# Swapping residues in a minibinder against chloroplast ribosomal protein L21

The target is the chloroplastic 50S ribosomal protein L21.

Target sequence: MSDITNEESHVHDYAILEISGKQFWIEKEKYYDFNYIPLSDLGDKIIFNRILVLKDHNQFYLGQPFLKKVKIEGIILNHFKGPKTIVYKMNPKKKTRKKYGHRQFYTRVFINSFLIL

Starting binder: GEEEEEEELLEMIEKFIKELEEIFKDLTDFYNELVENGGDPDEIEHLYKIIMFLKATIIELKRLLRDGDLEELRAIAMERKQNMGLVYAQ

The two are predicted to dock like this:
Amino acid sequence: MSDITNEESHVHDYAILEISGKQFWIEKEKYYDFNYIPLSDLGDKIIFNRILVLKDHNQFYLGQPFLKKVKIEGIILNHFKGPKTIVYKMNPKKKTRKKYGHRQFYTRVFINSFLIL
Amino acid sequence: GEEEEEEELLEMIEKFIKELEEIFKDLTDFYNELVENGGDPDEIEHLYKIIMFLKATIIELKRLLRDGDLEELRAIAMERKQNMGLVYAQ
Repeated sequence: MSDITNEESHVHDYAILEISGKQFWIEKEKYYDFNYIPLSDLGDKIIFNRILVLKDHNQFYLGQPFLKKVKIEGIILNHFKGPKTIVYKMNPKKKTRKKYGHRQFYTRVFINSFLIL
Repeated sequence: GEEEEEEELLEMIEKFIKELEEIFKDLTDFYNELVENGGDPDEIEHLYKIIMFLKATIIELKRLLRDGDLEELRAIAMERKQNMGLVYAQ
């Protein structure tokens, strides 16, 4: 019974990071594909310091603007190119498209732990 | 084929929207609690801005879904391919 109660709270644990002016909504023990992180190798640990919000064990921690006593540890899993995307601009008046080929580089990061100091 | 890939993309975006809506509700409840209990005005303002960014993101995703802008939706889906087993091949 205690496991069920804790896991309900734990299932909803999350953090909100700020990276390059964007919010990333992340959870522990999951991986996410960020824009390529240069100078990092597979297996490297990285630390996210720009944490806007943390919810951990049903407790909210709010940064002003960033949490000082919280670190989020990630582990580099892979660097890869995404699929080719077609970028086009639609002009409703003329129905013209302009096609660009682009492949975005990504770094897959496993979110290992929320470190509350 | 392409039809199945498109359907999978749309399902992924709908799931992402639902996840964001859950976080939005959660943060909104927290915001209301802070206001009700007379929390620090600077904290309340900061949280409000975080919530509004999230709300704007949800609204934009829903608009893209309605408009069928698959290429922009694919770009967003790439950022969200966590633990879904739908990541691009290594």

All structures and binding outcomes here are predictions from modeled complexes, not measurements.

## 1. L47V and N83F

Our model estimates that the binder swaps L47V and N83F sharply diminish binding relative to the starting design, which remains the reference. Originally, binder L47 rests against target L62 and binder N83 grazes target K30. The mutant has no reliable pose, so contacts cannot explain the loss.

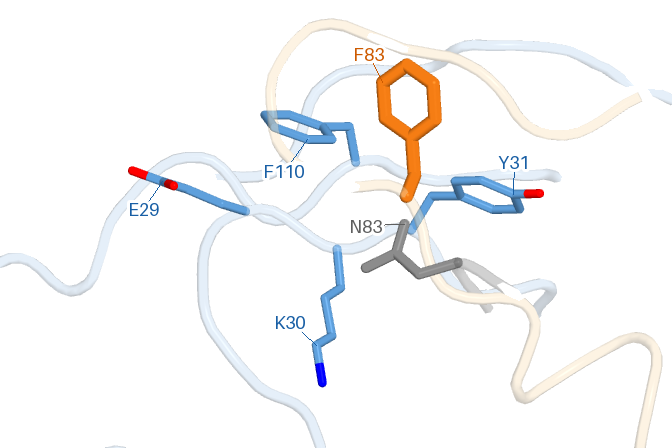
N83F near target E29, K30, Y31 and F110, with the old side chain gray, the new one orange and target residues blue. Throughout, dashed lines are the polar contacts of just the one model drawn; the description keeps to bonds found in a majority of the models.

## 2. F30R and E79F

The F30R/E79F mutant is predicted to bind less avidly than the reference. Binder R30 keeps the contact with target F60 but brings a positive charge near target K55. Binder F79 leans on target Y106, giving up the glutamate's salt bridge to target K22, and the pose shifts. Either electrostatic change could be costly.

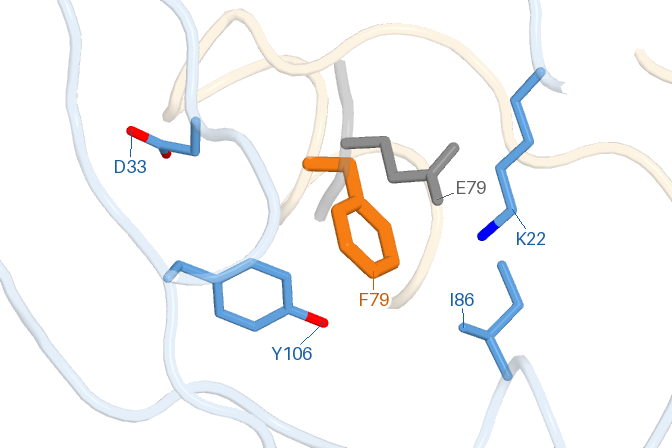
E79F beside target K22, D33, I86 and Y106.

## 3. F53W and E71Y

With F53W and E71Y, the binder is predicted to hold the target less firmly. Binder W53 still meets target Q23 and W25, adding a hydrogen bond to the former, while binder position 71 loses a faint contact with target I86. The pose shifts, and binder F16 leaves target W25 as binder E43 leaves target L62. Such losses may outweigh the new bond.

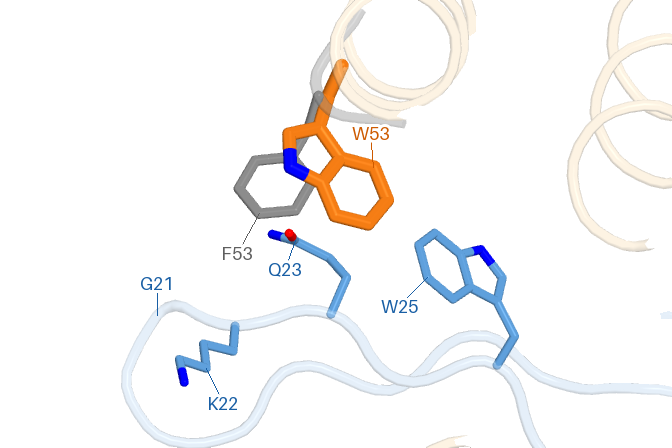
F53W with target G21, K22, Q23 and W25.

## 4. L27F and E71Y

Our model estimates that L27F with E71Y greatly weakens binding. In the reference, binder L27 sits against target Y14, while binder E71 hardly reaches the target. A ring at 27 may crowd the interface, but the mutant cannot be placed confidently enough to check.

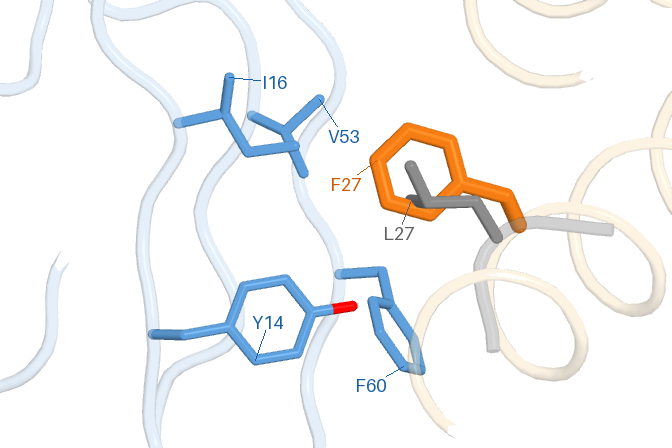
L27F among target Y14, I16, V53 and F60.

## 5. L20I and D69T

The L20I/D69T mutant is expected to bind less tightly than the reference. Binder position 20 touches target W25 either way, and binder loop position 69 has no stable contact before or after. However, the pose moves, separating binder F16 from target W25 and breaking the hydrogen bond from binder H46 to the target P65 backbone. Isoleucine branches closer to the backbone than leucine, which might disturb helix packing.

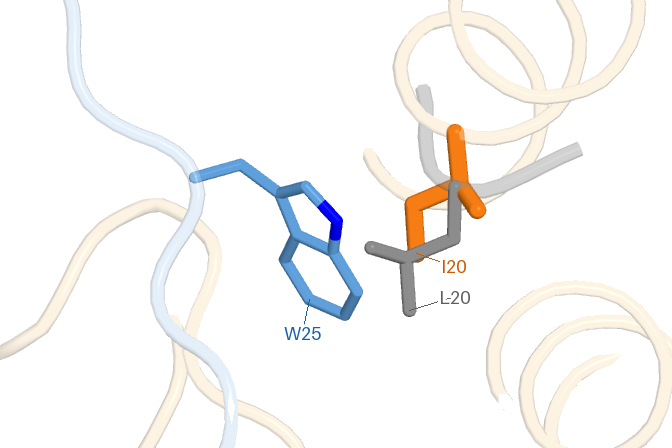
L20I next to target W25.

## 6. E19F and Q82G

With E19F and Q82G, the binder is expected to hold the target more firmly, making this the new reference. Binder E19 has no lasting contact, whereas F19 lies against target W25 and E27. In the shifted pose, binder G82 trades the glutamine's packing against target Y31 and Y32 for a backbone-to-backbone hydrogen bond with target D33. Added aromatic surface and a closer backbone approach could both contribute.

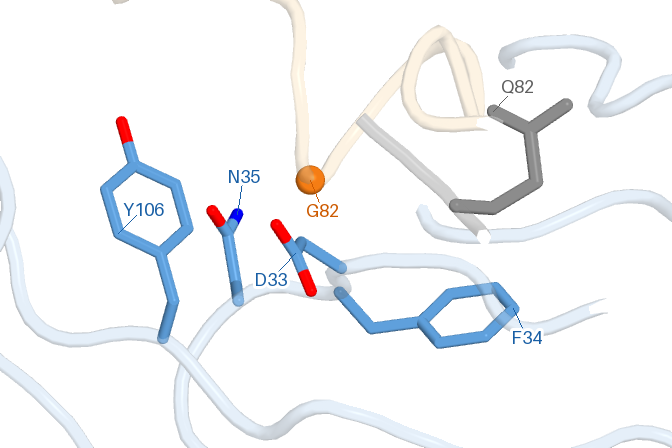
Q82G near target D33, F34, N35 and Y106, with the old binder overlaid on the new pose.

## 7. R80V and N83M

Our model estimates that R80V and N83M boost binding, so both carry forward into the reference. Binder position 80 has no steady target partner either way. Binder M83 meets target F24 as the asparagine does, but a flexible, nonpolar chain plausibly suits that ring better. The pose also adjusts: binder M78 gains contact with target F80 and Y106, and binder L86 forms a backbone hydrogen bond with target Y31.

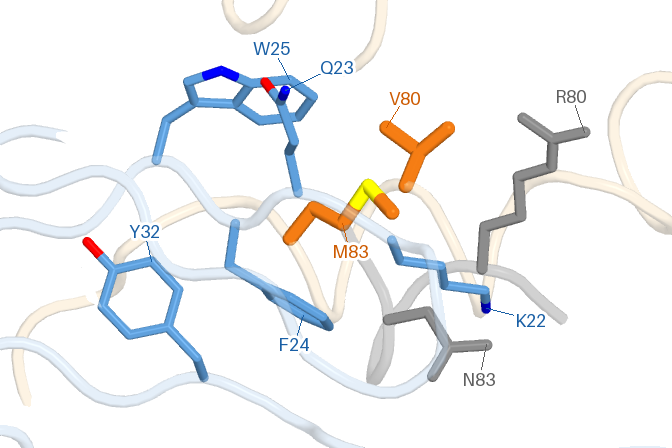
N83M and R80V with target K22, Q23, F24, W25 and Y32, the old binder overlaid on the new pose.

## 8. L20W and F53V

The L20W/F53V mutant is predicted to bind far less avidly than the reference. Binder L20 and F53 both contact target W25, so this pair adds bulk at one neighbor of the ring and removes it at another. That may spoil the fit, though no trustworthy pose emerges to show it.

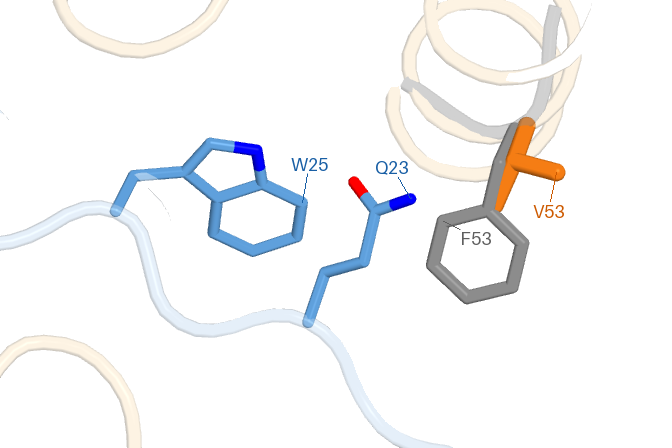
F53V beside target Q23 and W25, with the mutant superimposed on the earlier design's pose.

## 9. F30L and M78F

With F30L and M78F, the binder is predicted to hold on about as firmly, and the reference stays. Binder L30 keeps target F60 and adds target L62. Binder F78 retains target P83 and Y106 while exchanging target F80 for target G82. Elsewhere, binder D40 gains a hydrogen bond to target Q64, but binder H46 loses its bonds to the target backbone. Gains and losses seem to cancel.

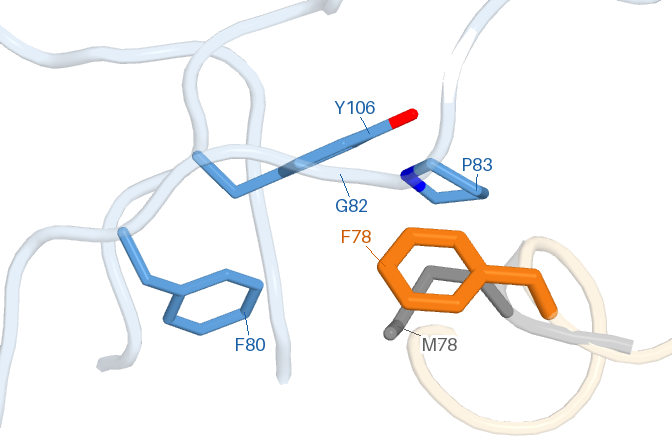
M78F against target F80, G82, P83 and Y106.

## 10. D26F and G82H

Our model estimates that D26F with G82H severely reduces binding, leaving no dependable pose. Phenylalanine cannot reproduce binder D26's hydrogen bond to target Y14 or its salt bridge to target K55. Histidine adds bulk where the binder backbone bonds to target D33. Either could account for the drop.

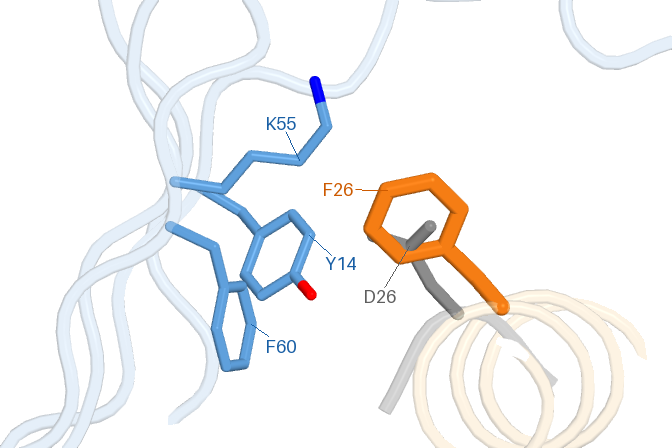
D26F with target Y14, K55 and F60.

## 11. L27Y and Y88E

The L27Y/Y88E mutant is predicted to bind much more weakly than the reference, and its placement is uncertain. Binder L27 lightly brushes target Y14, I16, V53 and F60, a space that may be too small for tyrosine. Binder Y88 rests on target Y31 and L77, largely nonpolar partners that probably suit glutamate poorly.

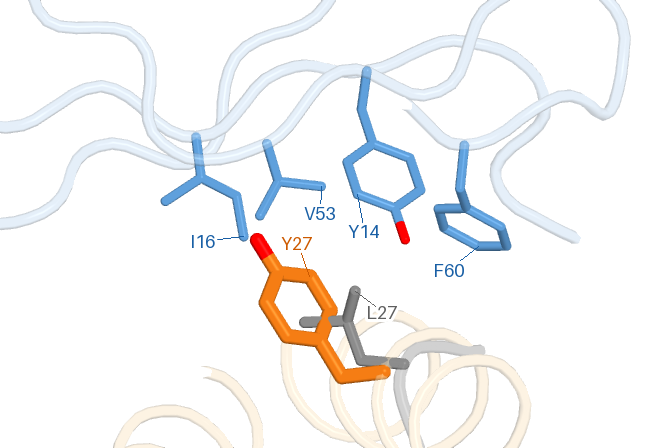
L27Y among target Y14, I16, V53 and F60, with the mutant superimposed on the earlier design's pose.

## 12. I23V and L27R

With I23V and L27R, the binder is expected to hold the target far less firmly. Valine trims binder I23, which nestles against target Y14 and W25, while arginine brings charge into the hydrophobic surroundings of binder L27. Both are plausible liabilities, but the model offers no convincing pose to confirm either.

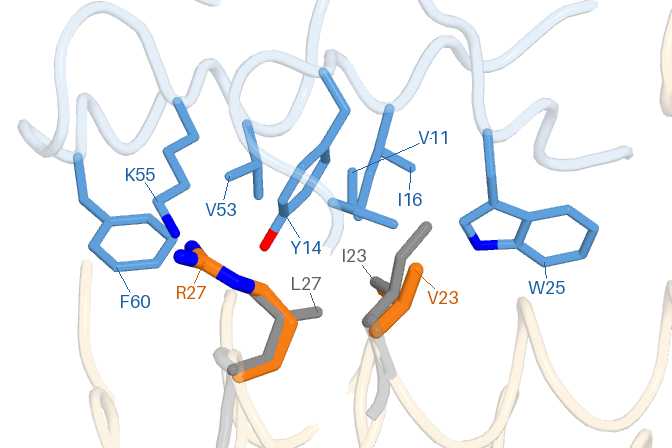
L27R and I23V with target V11, Y14, I16, W25, V53, K55 and F60, the mutant superimposed on the earlier design's pose.

## 13. L27E and L54D

Our model estimates that L27E and L54D diminish binding. Binder E27 presses against target F60, which the leucine only skims. Binder D54 loses the leucine's packing against target W25, merely grazing it and target Q23. The likely cost is putting carboxylates, which prefer water, against nonpolar surface.

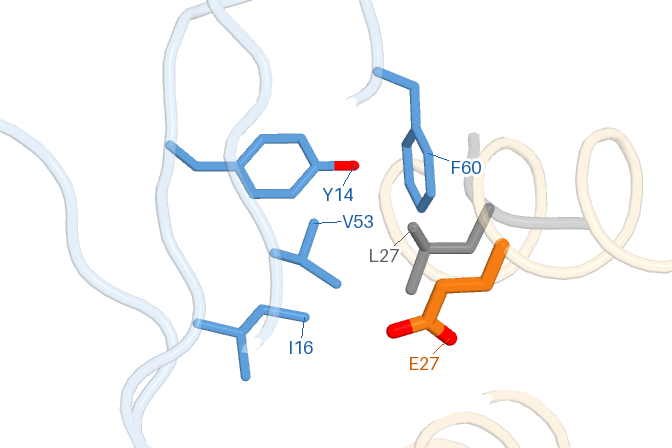
L27E near target Y14, I16, V53 and F60.

## 14. L20S and L86Q

The L20S/L86Q mutant is expected to bind about as well as the reference, and neither swap is kept. Binder S20 retains little of the leucine's contact with target W25. Binder Q86 preserves the packing and backbone bond with target Y31 and adds another hydrogen bond to it, perhaps compensating.

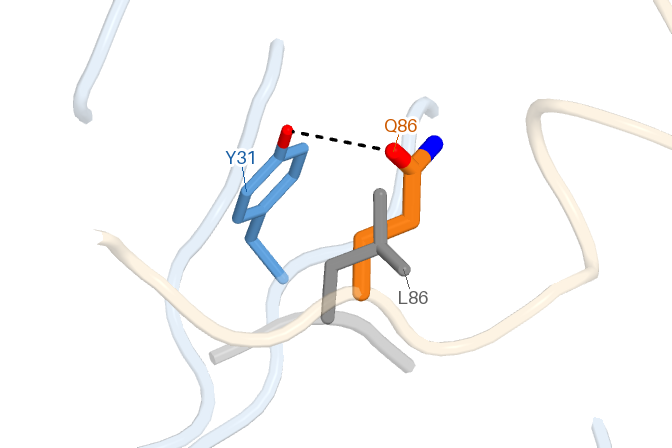
L86Q beside target Y31.

## 15. D40A and E79D

With D40A and E79D, the predicted grip is about the same, so the reference stands. Binder A40 gives up only a glancing contact with target Q64. Binder D79 maintains the salt bridge to target K22 and adds a hydrogen bond to target Y106, suggesting that either acidic side chain can serve.

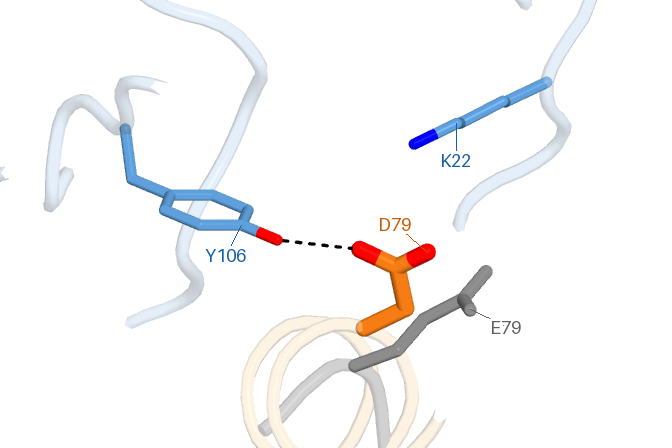
E79D with target K22 and Y106.

## 16. F53E and L86W

Our model estimates that F53E and L86W strengthen binding, and both are kept. Binder E53 stays against target Q23 but lets go of target W25, while the binder I50 backbone regains a hydrogen bond to target Q23 lost in mutant 7. Binder W86 keeps the backbone bond and packing with target Y31, now offering a broad aromatic face. The ring or the restored bond may help, but their effects cannot be separated.

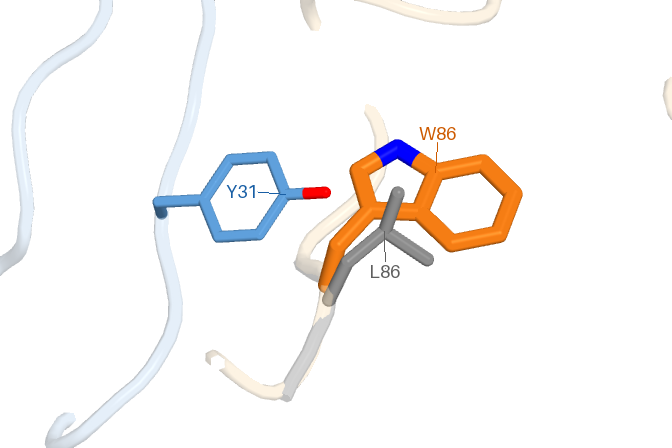
L86W beside target Y31.

## The final design and what the target wants

Mutant 16 is the best overall. It carries E19F, F53E, R80V, Q82G, N83M and L86W, has a confidently modeled interface, and is predicted to bind far better than the starting design.

Final binder: GEEEEEEELLEMIEKFIKFLEEIFKDLTDFYNELVENGGDPDEIEHLYKIIMELKATIIELKRLLRDGDLEELRAIAMEVKGMMGWVYAQ

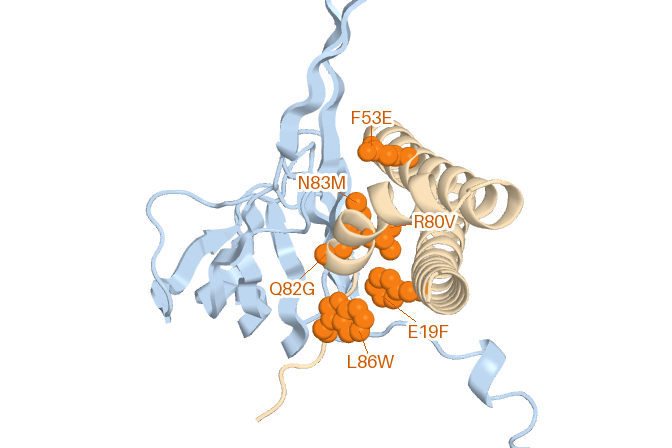
The final complex, with the target pale blue, the binder pale orange and side chains that differ from the start as orange spheres.

Because the swaps come in pairs, preferences at single positions are inferences. The predictions favor hydrophobic cover over target Y14 and W25, supplied by binder F16, F19, L20, I23, L27 and L54. Leucine is the safest choice at binder 27, where every mutant with an aromatic or charged replacement fares worse. Binder 53 can do without a ring, since glutamate appears in the best design, although the tryptophan and valine mutants lose ground.

Around that core, the predictions favor a nonpolar binder residue at 30 against target F60, and acids at binder 26 and 79 facing target K55 and K22, respectively. The final binder also retains H46, bonded to the backbone of target G63 and P65, and L47 against target L62.

Toward the binder's C terminus, the favored combination is methionine or phenylalanine at 78 near target P83 and Y106, glycine at 82 for the backbone bond to target D33, methionine at 83 against target F24, and aromatics at 86 and 88 against target Y31.

The binder changes to avoid, on these predictions, are extra bulk at 20, 27 or 82, charge at 27, 54 or 88, a positive residue near target K55, and loss of either salt bridge.